The target was a bacterial DUF1153 domain-containing protein.

Target sequence: MDSTTYALPATPKQIAYARSLALRNQTLLLWEVQQDRRSLSAWIEAQAQLKPVSDMDRLPTSKQVAFAEKLARIKRRAVPDECFRDKGLMSKWIDGNK

Starting binder sequence: DSKIIKMKLGDKYLTIHQEPERENGKDFYLYEVEIYNRPEDKRPLVLFIVKYPEEGEYDLRYIAYMVRRQLRQNGIKVSREIEILGIYQ

Predicted starting complex, target first:
């Protein structure tokens, strides 16, 4: 019944740029947002204002993550979210919970 | 070479497209994660894209963490349970 989906579809260029911003900012890109030009344009504008996420080199290693999650299970504690973004914070948390 | 990983994370279903990439002299893997409520759905709820320097068991654990964090920030809670459903090349 409702044909409001007549809104113009997002262009391939917009979608490609939106995907690059989602990667840069480490944010979710909703399916519905991608379905029309106006919605995606608004989302892009908001994302362009966000600060890019840090360098991959600062991320904890796979080993650190695995060890921290094992330790959290044994100790019945949660690894603080910030540790997953910074190898130094993760290492400090691991050392404090051995 | 590229691959597709199908993974269950809590009550969500992920289709993960992995591509090897190189940028500024650094090798890494680019993961495009499509997140679904049900495995039979034709449309994902959301897309999430992330880089990771290695492939193997721990890349998927990192992806699971990042997805859970982003979903939680958007009001969606999923458990930590991971189940690999298939890996396709």
């Amino acid at each position: 019944m409702d044909s409001t989906t007549y809104a113009l579809p997002a262009t391939p260029k917009q979608i490609a740029y939106a995907r690059s911003l989602a990667l840069r900012n480490q944010t979710l890109l909703l399916w519905e947002v991608q379905q029309d030009r106006r919605s995606l344009s608004a989302w892009i504008e908001a994302q362009a204002q966000l600060k890019p996420v840090s360098d991959m080199d600062r991320l904890p290693t796979s080993k650190q993550v695995a060890f921290a999650e094992k330790l959290a299970r044994i100790k019945r504690r949660a690894v603080p979210d910030e540790c997953f973004r910074d190898k130094g914070l993760m290492s400090k948390w691991i050392d404090g919970n051995k | 070479d590229s691959k597709i990983i199908k993974m269950k994370l809590g009550d969500k279903y992920l289709t993960i497209h992995q591509e090897p990439e190189r940028e500024n002299g650094k090798d890494f893997y680019l993961y495009e994660v499509e997140i679904y409520n049900r495995p039979e759905d034709k449309r994902p709820l959301v897309l999430f894209i992330v880089k990771y320097p290695e492939e193997g068991e721990y890349d998927l654990r990192y992806i699971a963490y990042m997805v859970r964090r982003q979903l939680r920030q958007n009001g969606i809670k999923v458990s930590r349970e991971i189940e690999i459903l298939g890996i396709y090349q």

All structures and changes in binding were predicted rather than measured.

Round 1 placed p.Tyr65Arg in the binder's helix, and by the model's account it likely diminished binding. Tyrosine had rested against the target's Asp81 and Phe84 and hydrogen-bonded to the Asp81 backbone. Arginine instead met the target's Ala66 and Glu69, and the binder shifted, suggesting that the ring had helped to seat the helix.

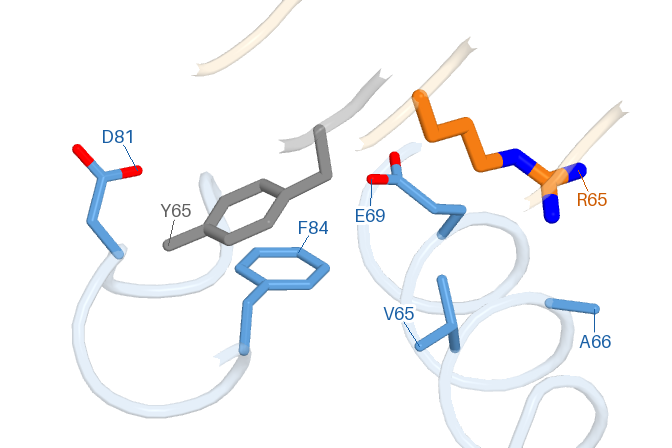
The p.Tyr65Arg site, with the old side chain in gray, the new one in orange, and target Val65, Ala66, Glu69, Asp81 and Phe84 in blue. Each close-up shows one of several predicted models, with close polar atoms joined by dashes; the text follows the consensus of the predictions, so the two can differ.

In round 2, the computed affinity of p.Arg43His improved over the starting binder. Both side chains at this loop position lay against the target's Trp31, so the contacts alone did not explain the gain, although an aromatic ring may have suited the flat indole better. This variant became the working design.

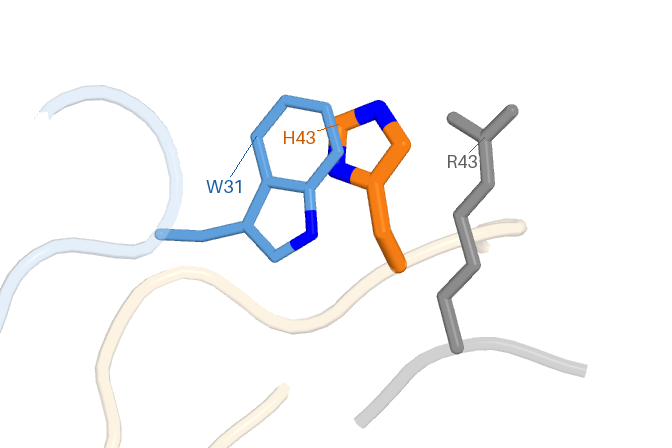
The p.Arg43His site beside target Trp31.

The predicted outcome of p.Tyr58His in round 3 was essentially unchanged engagement. On the binder's helix, tyrosine had touched the target's Val65, Ala66 and Glu69, whereas histidine touched Ser62, Val65 and Ala66. The smaller ring apparently covered this helical surface adequately, but it was not adopted.

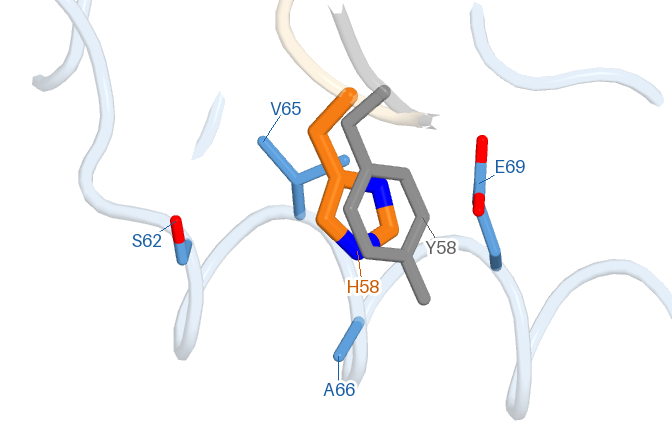
The p.Tyr58His site with target Ser62, Val65, Ala66 and Glu69.

According to the model, p.Leu45Val in round 4 likely had no effect on binding. This residue of the binder's fourth strand made a backbone-to-backbone hydrogen bond with the target's Trp31. Such a bond requires no particular side chain, and valine preserved it. The working design kept leucine.

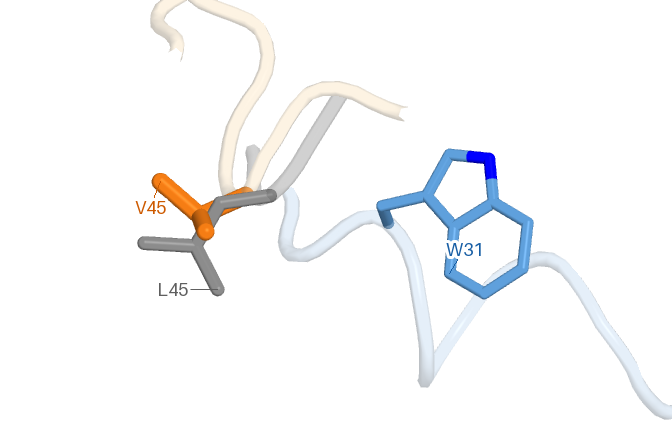
The p.Leu45Val site beside target Trp31.

In silico, the affinity of p.Phe28Asn in round 5 was on par with the working design. Position 28, in the third strand, lost its contact with the target's Met56, as did the binder's Pro53. These contacts therefore seemed to contribute little. Phenylalanine stayed.

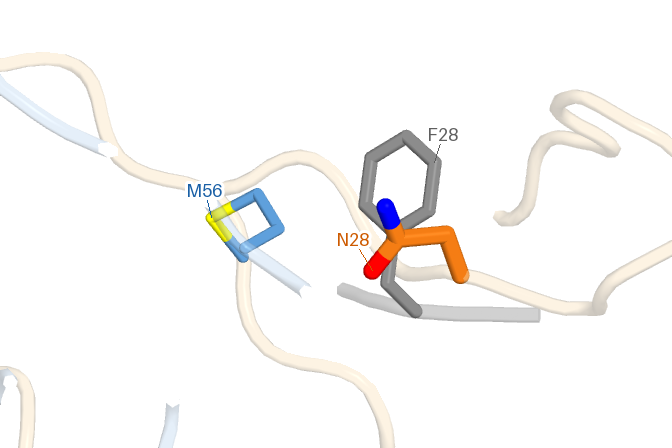
The p.Phe28Asn site near target Met56.

Round 6 tested p.Pro44Met, and the predicted outcome was a large loss of engagement. The loop proline had leaned against the target's Trp31, but the variant could not be placed reliably, leaving its contacts unknown. Proline restricts the backbone and may have shaped the entry into the fourth strand. The mutation was discarded.

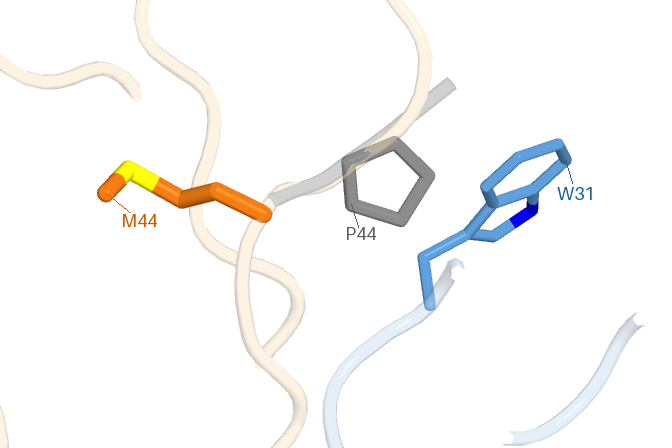
The p.Pro44Met variant laid onto the earlier pose, beside target Trp31.

The model indicated that p.His43Trp in round 7 likely left binding unchanged. Tryptophan maintained the loop's contact with the target's Trp31, consistent with aromatic side chains of either size serving there. Histidine remained in the working design.

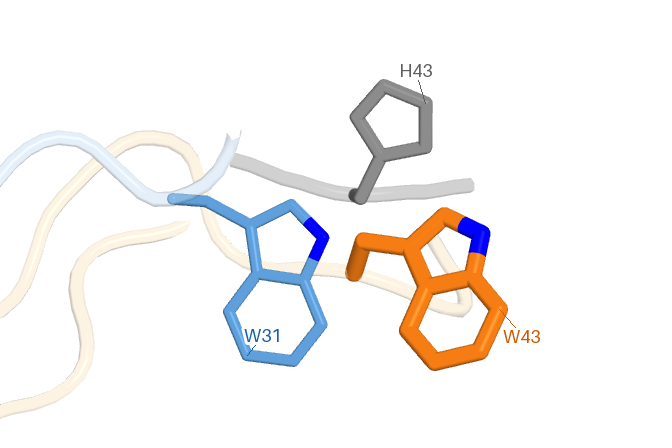
The p.His43Trp site beside target Trp31.

In round 8, the computed affinity of p.Arg80Trp roughly matched the working design. The loop arginine had formed a salt bridge with the target's Asp81, while tryptophan found no lasting partner, and the bridge from the binder's Arg68 to Asp81 also disappeared. Both bridges appeared dispensable, though arginine was retained.

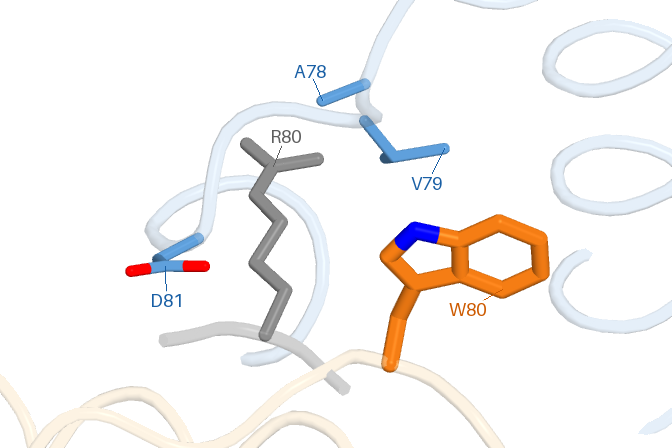
The p.Arg80Trp site with target Ala78, Val79 and Asp81.

For p.Asp27Leu in round 9, the predicted outcome was a loss of engagement. Neither residue at this third-strand position touched the target consistently, so the effect was probably indirect. The flanking binder residues both lost contacts: Lys26 its salt bridge to target Asp57, and Phe28 its contact with target Met56. The latter had been expendable in round 5, and the cause remained uncertain. Aspartate was kept.

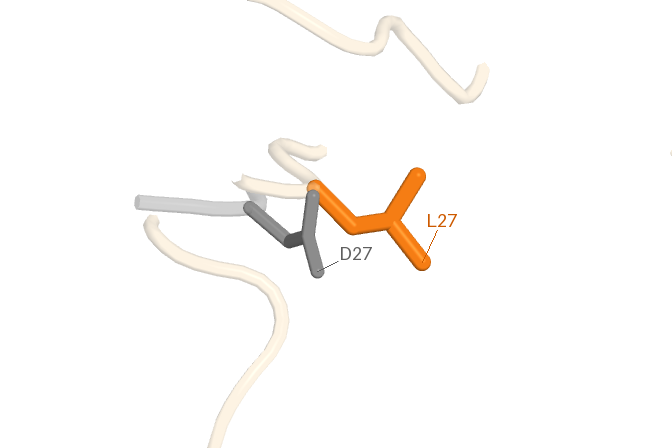
The p.Asp27Leu site, with no target residue near enough to draw.

Round 10 introduced p.Gln70Lys, which in the model likely had no effect on binding. Like glutamine, lysine reached from the helix to hydrogen-bond with the backbone of target Gln26 and touch target Leu28. Binder Lys26 again lost its bridge to target Asp57, so that loss alone was unlikely to explain round 9. Lysine was not adopted.

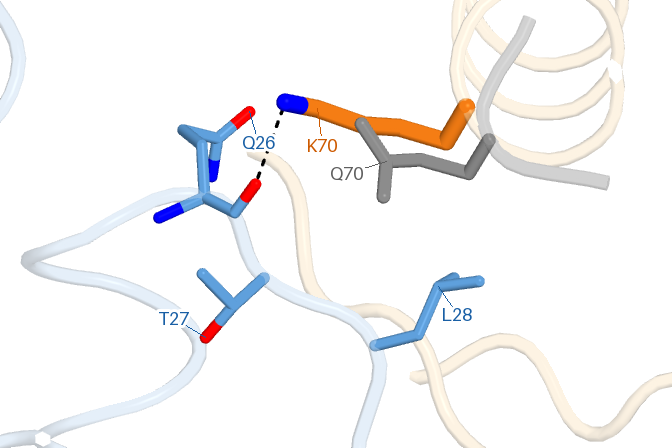
The p.Gln70Lys site with target Gln26, Thr27 and Leu28.

In silico, p.Gln70Leu in round 11 had an affinity comparable to the working design. Leucine gave up the hydrogen bond but lay against the target's Gln26 and Leu28. Covering this patch seemed sufficient, with or without a polar group. Glutamine stayed.

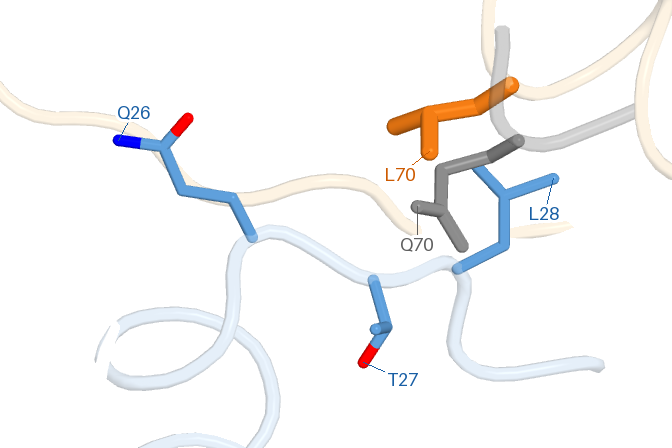
The p.Gln70Leu site with target Gln26, Thr27 and Leu28.

The predicted result of p.His43Leu in round 12 was weaker engagement. Leucine still touched the target's Trp31, while the binder's Arg80 lost its seemingly dispensable bridge to target Asp81. Histidine had now outperformed arginine and leucine and been matched by tryptophan, suggesting a preference for aromaticity over hydrophobicity alone. It was retained.

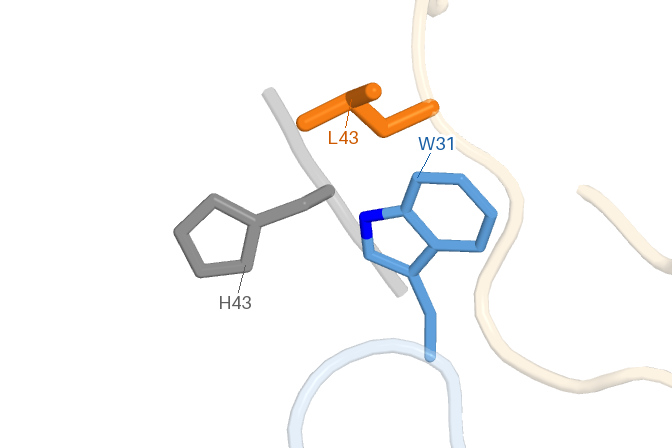
The p.His43Leu site beside target Trp31.

By the model's account, p.Glu54Ser in round 13 likely did not alter binding. The shorter loop residue lost glutamate's hydrogen bond to target Ser62. Among other rearrangements, binder Tyr52 and Glu57 gained hydrogen bonds to the backbones of target Pro60 and Ser62, respectively, which may have compensated. The mutation was set aside.

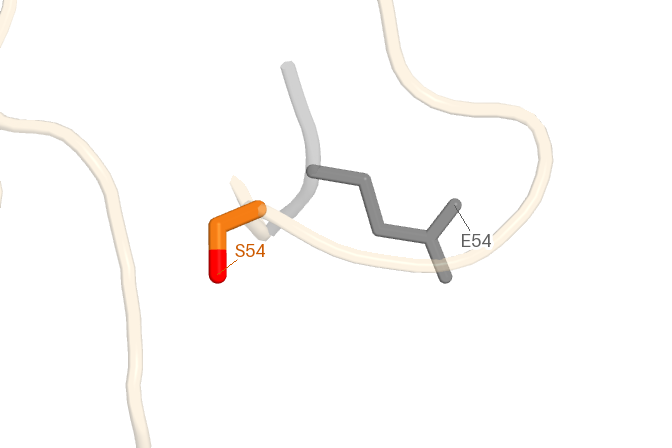
The p.Glu54Ser site, with the old binder laid onto the new pose and no target residue near enough to draw.

In round 14, the computed affinity of p.Leu47Arg declined sharply relative to the working design. This fourth-strand leucine had nestled against the target's Arg19 and Leu29 and shared a backbone hydrogen bond with Leu29. The variant had no dependable placement; plausibly, a positive charge beside Arg19 disrupted the pairing. Leucine was kept.

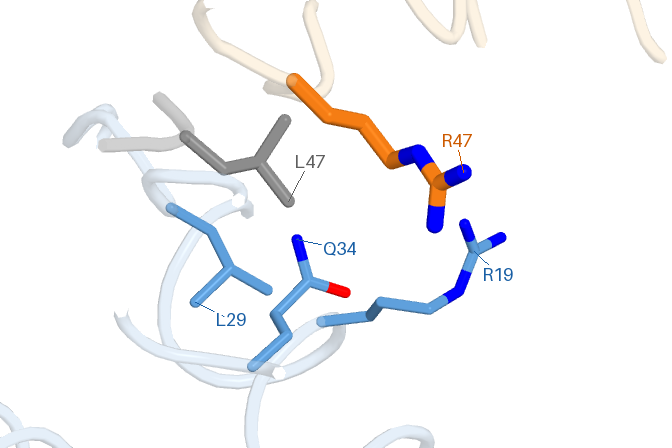
The p.Leu47Arg site with target Arg19, Leu29 and Gln34.

Round 15 tested p.Tyr62Ala, and the predicted outcome was a large improvement in engagement. The helix tyrosine had touched the target's Leu59, Phe84 and Arg85, of which alanine kept only Phe84. However, binder Met66 now reached target Leu59 and Phe84, and binder Tyr52 hydrogen-bonded to the backbone of target Pro60. The bulky ring had probably prevented its neighbours from settling against the target. The mutation joined p.Arg43His in the working design.

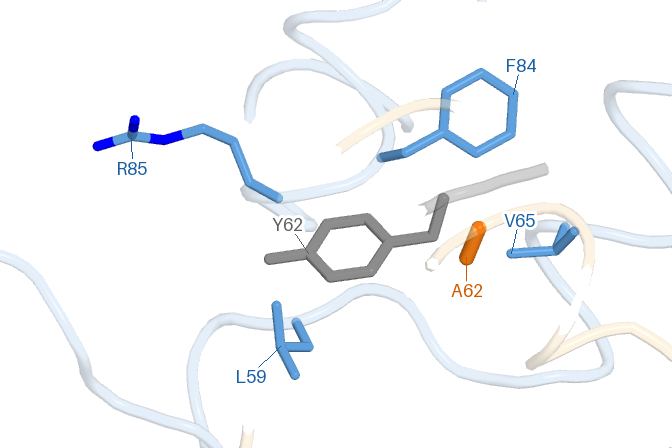
The p.Tyr62Ala site with target Leu59, Val65, Phe84 and Arg85.

The model suggested that p.Ala62Met in round 16 likely had no effect on binding. Methionine preserved the contact with the target's Phe84. Since a longer, flexible chain was tolerated, tyrosine's drawback may have been its rigid shape or hydroxyl more than size alone. Alanine remained.

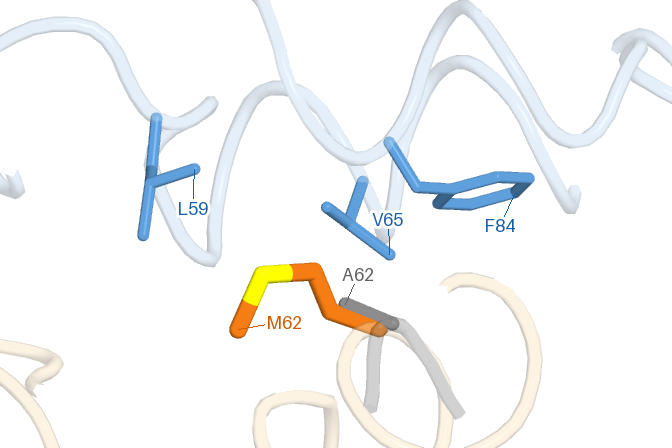
The p.Ala62Met site with target Leu59, Val65 and Phe84.

In silico, the affinity of p.Arg69Phe in round 17 improved over the working design. Both residues at this helix position lay against the target's Asp81, Glu82 and Arg85, but arginine had brought its positive charge close to that of Arg85. Phenylalanine presumably covered the same surface without the repulsion, and it was carried forward.

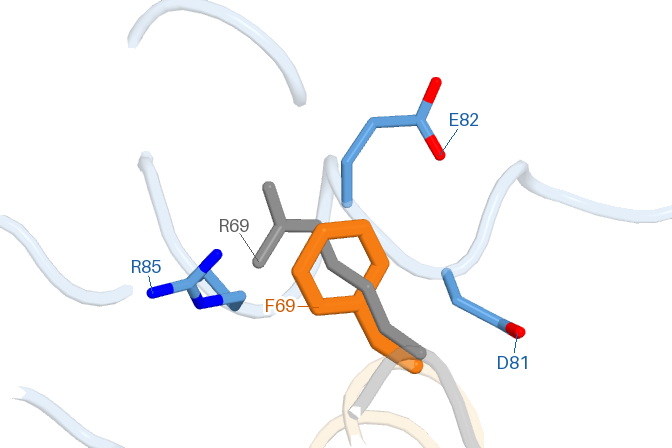
The p.Arg69Phe site with target Asp81, Glu82 and Arg85.

For p.Asp59Val in round 18, the predicted outcome was improved engagement. Aspartate had made no persistent contact from the helix, and valine only grazed the target's Ser62. Nearby, binder Glu54, Tyr58 and Arg61 gained contacts with target Thr61, Ser62 and Glu69, respectively. Removing the charge may have let this region sit closer. Valine was adopted.

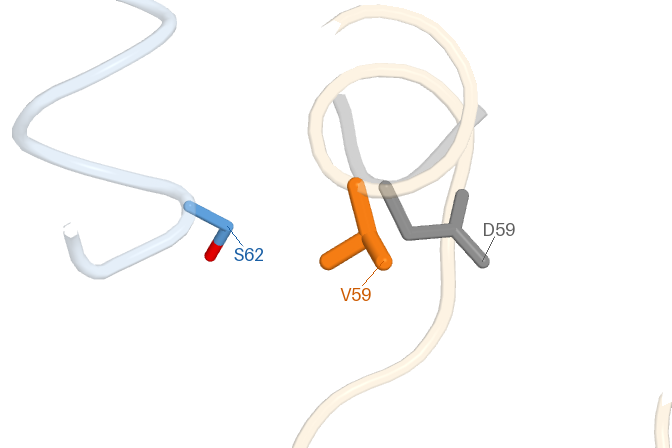
The p.Asp59Val site near target Ser62.

The best design of the series carried p.Arg43His + p.Asp59Val + p.Tyr62Ala + p.Arg69Phe. It was predicted to bind far better than the starting binder, through a confidently modelled interface.

Final binder sequence: DSKIIKMKLGDKYLTIHQEPERENGKDFYLYEVEIYNRPEDKHPLVLFIVKYPEEGEYVLRAIAYMVRFQLRQNGIKVSREIEILGIYQ

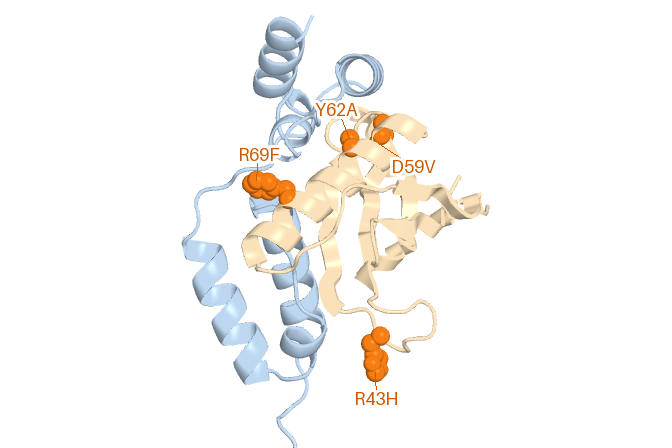
The whole complex, with the target in pale blue, the binder in pale orange and side chains differing from the start as orange spheres.

Overall, the predictions favored a binder that held this target in two main regions. In one, binder residues 45 and 47 paired their backbones with target Trp31 and Leu29, supported by an aromatic residue at 43, proline at 44 and leucine at 47. In the other, the binder's helix covered the surface around target Phe84, preferably with valine at 59, alanine or methionine at 62, tyrosine at 65 and phenylalanine at 69. Binder positions 28, 45, 54, 58, 70 and 80 tolerated the substitutions tested.

The predictions disfavored arginine facing target Arg19 or Arg85 and, in the binder, tyrosine at 62, arginine at 65, methionine at 44, leucine at 27 and the non-aromatic residues tried at 43. Good fit and freedom from like-charge repulsion appeared to matter more than any individual salt bridge.